Interviewer: The site on this DUF995 domain-containing protein is mostly beta strand, with valines and a methionine lying among hydroxyls and charges. How does an antibody cover the greasy parts while satisfying their polar neighbors?

The target is: MRNILLIAALASLAACSAAKPTEAPTEKPKTPDEAMAGTYEYSGPDGKKMMSVLDINHTYTDTTSGVVSETGTWALTDGKVCFTSSAAGASAQCYTMSGSQKDGNLTATPDKGDPLKLDKVS

The starting antibody Fv is: VH: QVQLQQSAAELARPGASVKMSCKASGYTFTIHYYHWVKQRPGQGLEWIGYIYPYSGDTEYNQNFKDKTTLTADKSSSTAYMQLNSLTSEDSAVYYCARSTVLVPLAYWGQGTLVTVSA VL: DIVLTQSPASLAVSLGQRATISCRASESLTLGDLKLLNWFQQTPGQPPKLLIYGASKLHSGVPARFSGSGSGTDFSLNIHPMEEDDTAMYFCQQSRTLPLTFGGGTKLEIK

Designer: That depends on which side chain sits where. All structures and outcomes here are computed, not measured. Residues are numbered sequentially along each chain.

Interviewer: Take heavy-chain Y54->L/V101->Y/L102->V. Y54 hydrogen-bonds to target D119 and rests against V121, V101 lies on target V53 and T61, and L102 grazes target T61 and V68.

Designer: This variant ranks far lower than the start, with no reliable pose. A lost hydrogen bond or crowding by the new tyrosine could be responsible, but the swaps can't be separated.

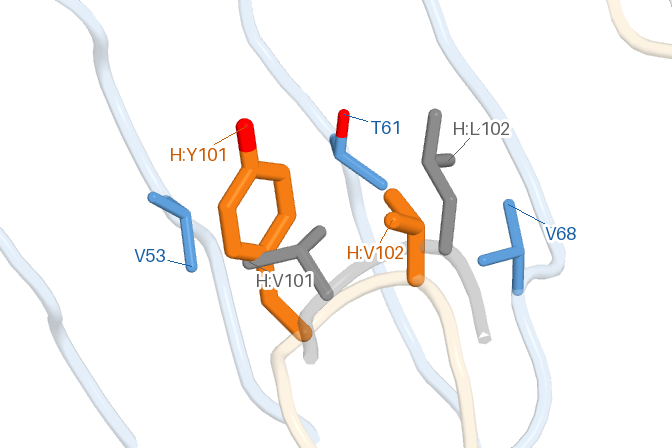
Heavy-chain V101->Y/L102->V near target V53, T61 and V68, with old side chains gray, new ones orange and target residues blue. In every panel, a dashed line is a polar contact in that particular model; the text counts only contacts that most of the models share.

Interviewer: What about heavy-chain V101->P alone, over target V53 and T61?

Designer: The prediction is about level. Proline, compact and nonpolar like valine, covers the same residues. The start remains the baseline.

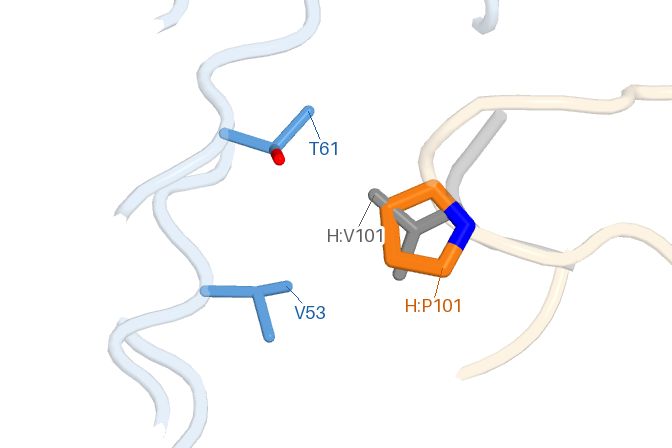
Heavy-chain V101->P beside target V53 and T61.

Interviewer: Light-chain S95 only brushes target V67. What does S95->R do?

Designer: It is predicted to diminish binding severely, and no dependable pose emerges. A long, charged side chain probably fits poorly so near a valine.

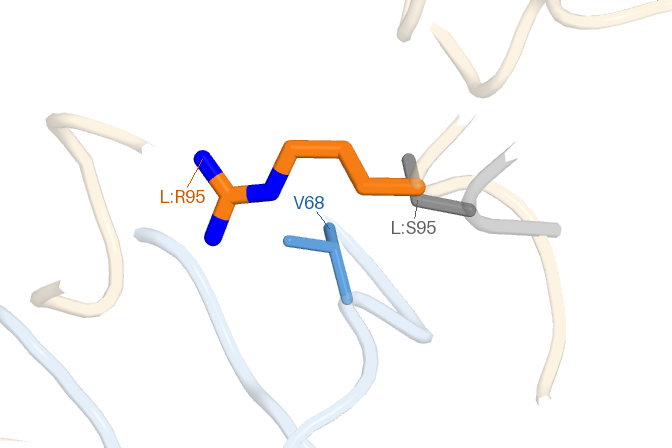
Light-chain S95->R with target V68.

Interviewer: And heavy-chain V101->L, again at target V53 and T61?

Designer: That comes out ahead in the prediction and becomes the baseline. Its partners are unchanged, so the contacts don't explain the gain, though leucine may fill the space more fully.

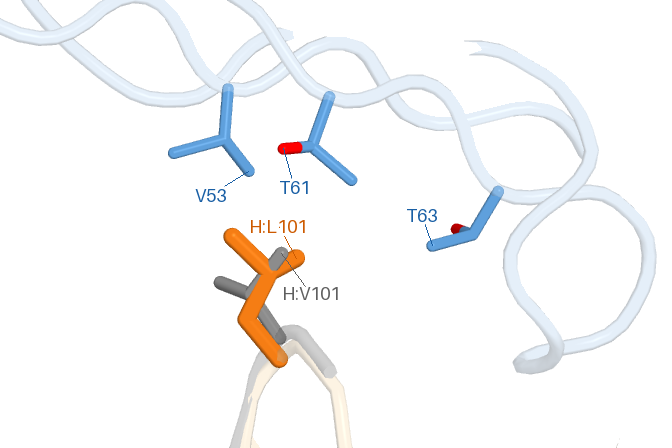
Heavy-chain V101->L beside target V53, T61 and T63.

Interviewer: Consider heavy-chain Y54->F/D57->Y/L101->V with light-chain G32->L. Y54 now lies against target E41, D119 and V121, D57 against K49, and L101 against V53 and T61. G32 has no stable partner.

Designer: The variant ranks lower. The heavy-chain positions keep their partners, light-chain L32 reaches target E70 and A87, and heavy-chain Y50 and E59 gain hydrogen bonds to target S65. Added contacts evidently guarantee nothing. Undoing the leucine at 101 may be part of the cost.

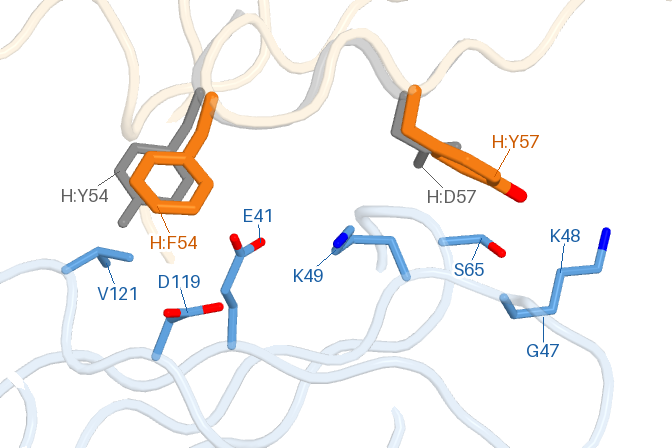
Heavy-chain Y54->F/D57->Y near target E41, K49, D119 and V121.

Interviewer: From the same heavy-chain contacts, how about Y54->R/D57->Y/L101->P, plus light-chain L36->V, where the leucine skims target V68?

Designer: It is predicted to bind better, and all four swaps enter the baseline. R54 forms salt bridges with target E41 and D119, P101 keeps its partners, V36 settles against target V68, and Y57 has no lasting contact. Heavy-chain Y50 gains a hydrogen bond to the backbone of target S65, and Y52 gains one to target E41. Placing a cation between two acids is a plausible reason, although no swap is isolated.

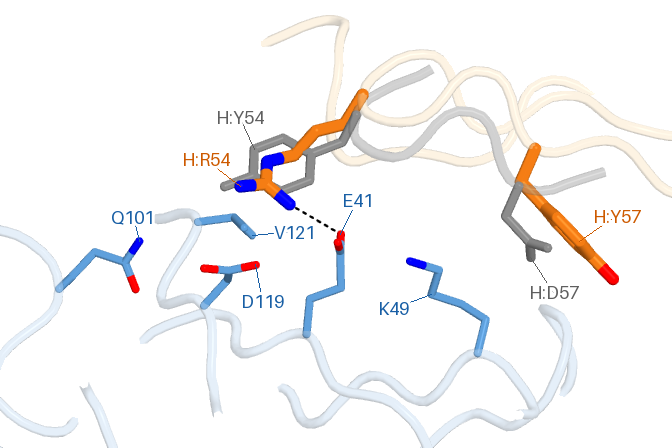
Heavy-chain Y54->R/D57->Y near target E41, K49, D119 and V121.

Interviewer: Does light-chain K57->N matter? The lysine has no regular contact with the target.

Designer: The ranking hardly moves. Asparagine also stays clear of the target, and the baseline stands.

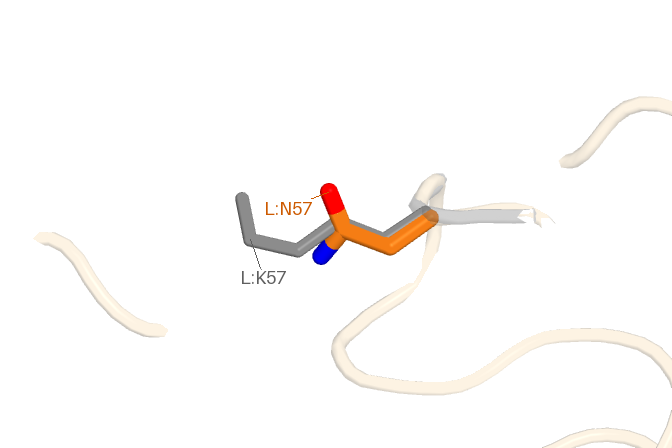
Light-chain K57->N, with no target residue close enough to draw.

Interviewer: Then heavy-chain E59->L with light-chain L34->I/L98->I? E59 grazes target S65, while L34 and L98 rest on target V68 and V67, respectively.

Designer: That is computed to be strongly unfavorable. Both isoleucines keep those partners, I34 adds target T71, and L59 still grazes S65, but light-chain V36 loses target V68. Branching nearer the backbone might disturb the packing, yet the contacts hardly explain so large a drop.

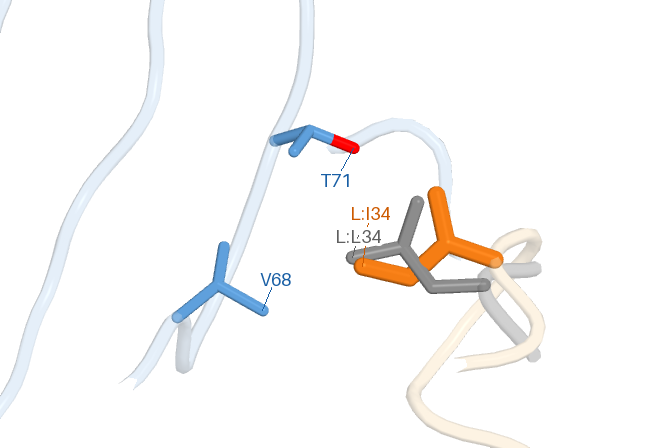
Light-chain L34->I beside target V68 and T71.

Interviewer: Heavy-chain Y52 hydrogen-bonds to target E41 and lies against M51. What happens with Y52->R?

Designer: It comes out behind in the prediction. Arginine makes a salt bridge with E41 but gives up M51, and light-chain V36 again leaves target V68. The ring seems to serve polar and greasy neighbors together, which another charge can't replace.

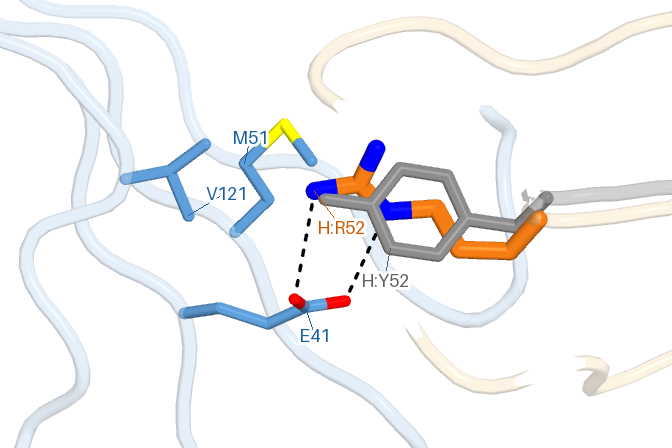
Heavy-chain Y52->R near target E41, M51 and V121.

Interviewer: How does heavy-chain Y50->R/R54->H/S55->G fare? Y50 covers target S65 and G66 and bonds to the S65 backbone, R54 pairs with both target acids, and S55 brushes target K49.

Designer: It ranks much lower and yields no trustworthy pose. Replacing the ring on the target's loop along with the salt-bridging arginine may remove too much support.

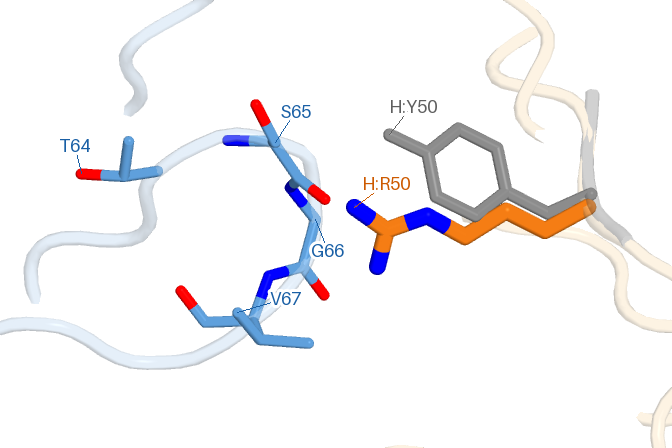
Heavy-chain Y50->R, laid onto the earlier design's pose, near target S65, G66 and V67.

Interviewer: And heavy-chain T28->N, where the threonine has no consistent partner?

Designer: Predicted binding is essentially unchanged. Asparagine only skims target V121, and the swap isn't kept.

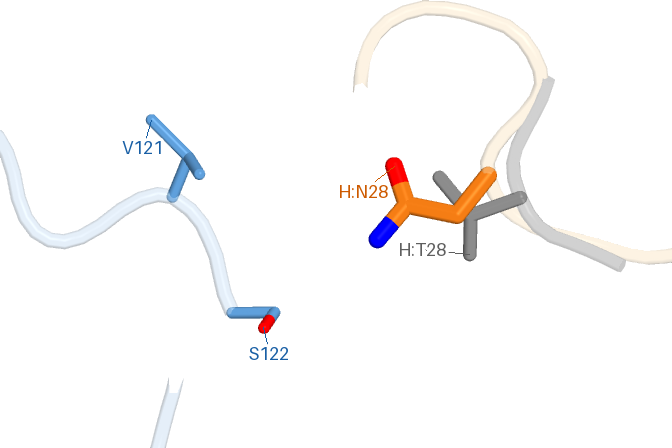
Heavy-chain T28->N near target V121 and S122.

Interviewer: Take heavy-chain Y33->F/Y50->D/R54->E/P101->L. Y33 covers target M51 and G66, Y50 holds target S65 and G66, R54 bridges the acids, and P101 sits on target V53 and T61.

Designer: This variant is predicted to bind worse, and the pose shifts. F33 moves to target K49 and S65, D50 hydrogen-bonds to S65, and L101 meets target M51, V53 and T63. E54 finds no stable partner, plausibly repelled by the acids, while heavy-chain I31 and light-chain D33 and V36 lose their contacts.

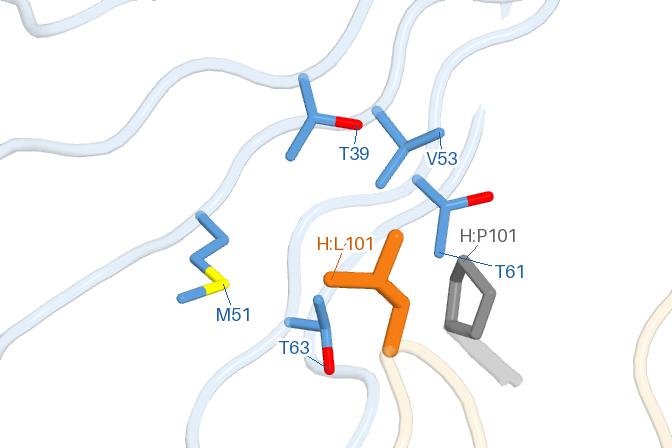
Heavy-chain P101->L near target M51, V53, T61 and T63.

Interviewer: What about heavy-chain T28->N/S55->H with light-chain K35->S? Of the old residues, only S55 meets the target, faintly, at K49.

Designer: The combination is predicted to boost binding and becomes the baseline. H55 hydrogen-bonds to target E41, N28 brushes target S122, and S35 stays clear. Heavy-chain Y33 loses target M51, and light-chain L34 loses target V68. Since T28->N alone is neutral, the histidine's bond is a reasonable explanation, but removing the lysine could also contribute.

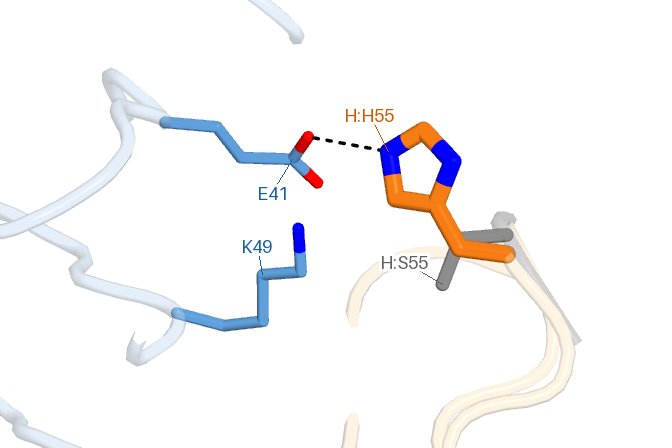
Heavy-chain S55->H near target E41 and K49.

Interviewer: And heavy-chain Y33->Q/H55->S/T58->I? Y33 rests on target G66, H55 bonds to target E41, and T58 has no firm contact.

Designer: It falls far behind in the prediction. Q33 still meets G66 and I58 finds no partner, but S55 merely brushes target K49, and heavy-chain R54 no longer packs against E41. A weaker hold on that acid may contribute, as may losing the ring at 33.

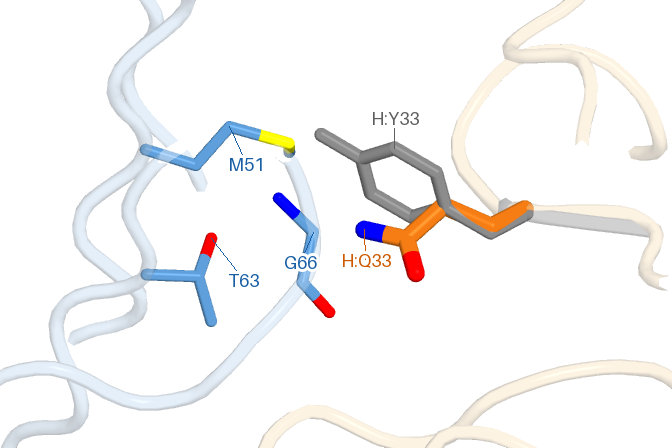
Heavy-chain Y33->Q near target M51, T63 and G66.

Interviewer: Heavy-chain E59 lightly touches target S65. What does E59->S do?

Designer: It ranks about the same. Serine loses that faint contact, which apparently matters little, and the baseline stays.

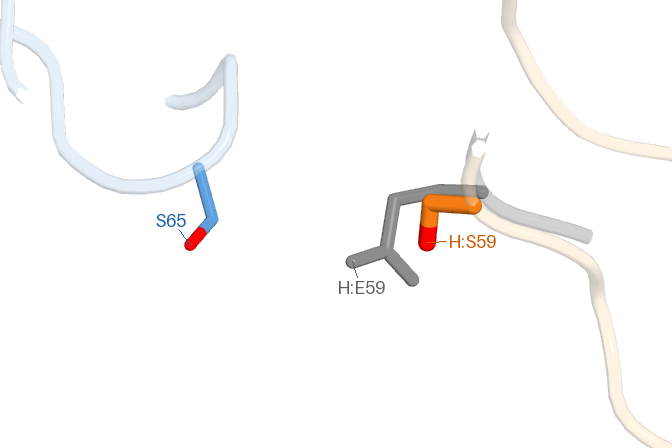
Heavy-chain E59->S near target S65.

Interviewer: Which design is best overall?

Designer: The one carrying heavy-chain T28->N/Y54->R/S55->H/D57->Y/V101->P and light-chain K35->S/L36->V. It ranks far higher than the start, with a confidently modelled interface.

Its sequence is: VH: QVQLQQSAAELARPGASVKMSCKASGYNFTIHYYHWVKQRPGQGLEWIGYIYPRHGYTEYNQNFKDKTTLTADKSSSTAYMQLNSLTSEDSAVYYCARSTPLVPLAYWGQGTLVTVSA VL: DIVLTQSPASLAVSLGQRATISCRASESLTLGDLSVLNWFQQTPGQPPKLLIYGASKLHSGVPARFSGSGSGTDFSLNIHPMEEDDTAMYFCQQSRTLPLTFGGGTKLEIK

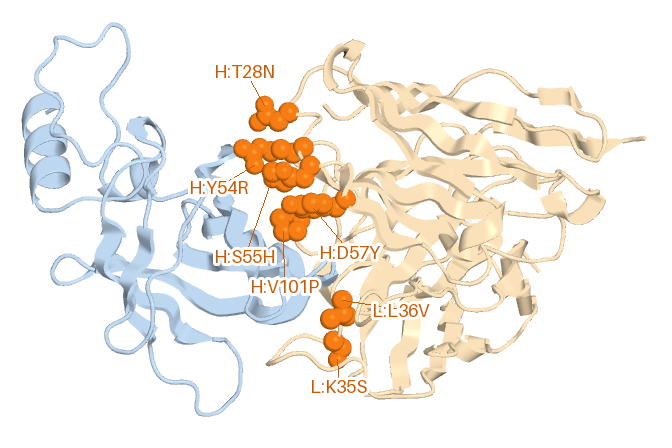
The whole final complex, with the target pale blue, the binder pale orange and side chains that differ from the start as orange spheres.

Interviewer: So what does this target want from a binder?

Designer: The predictions favor positive charge and hydrogen-bond donors at its acids: heavy-chain R54 pairs with target E41 and D119, while Y52 and H55 bond to E41. They favor keeping tyrosine at heavy-chain 52, over target M51, and at 33 and 50, against the target's S65 and G66 loop.

Elsewhere, modest nonpolar side chains suit the model: proline or leucine at heavy-chain 101 on target V53 and T61, heavy-chain I31 on target V121, and light-chain L31, V36 and L98 along target V67 to S69. In the final model, heavy-chain Y57 also hydrogen-bonds to target K49, and light-chain D33 to target S86.

The predictions argue against arginine at light-chain 95 or heavy-chain 52. Evidence from combined swaps, which is less certain, also discourages an acid at heavy-chain 54, a bulky ring at heavy-chain 101, and isoleucines at light-chain 34 and 98.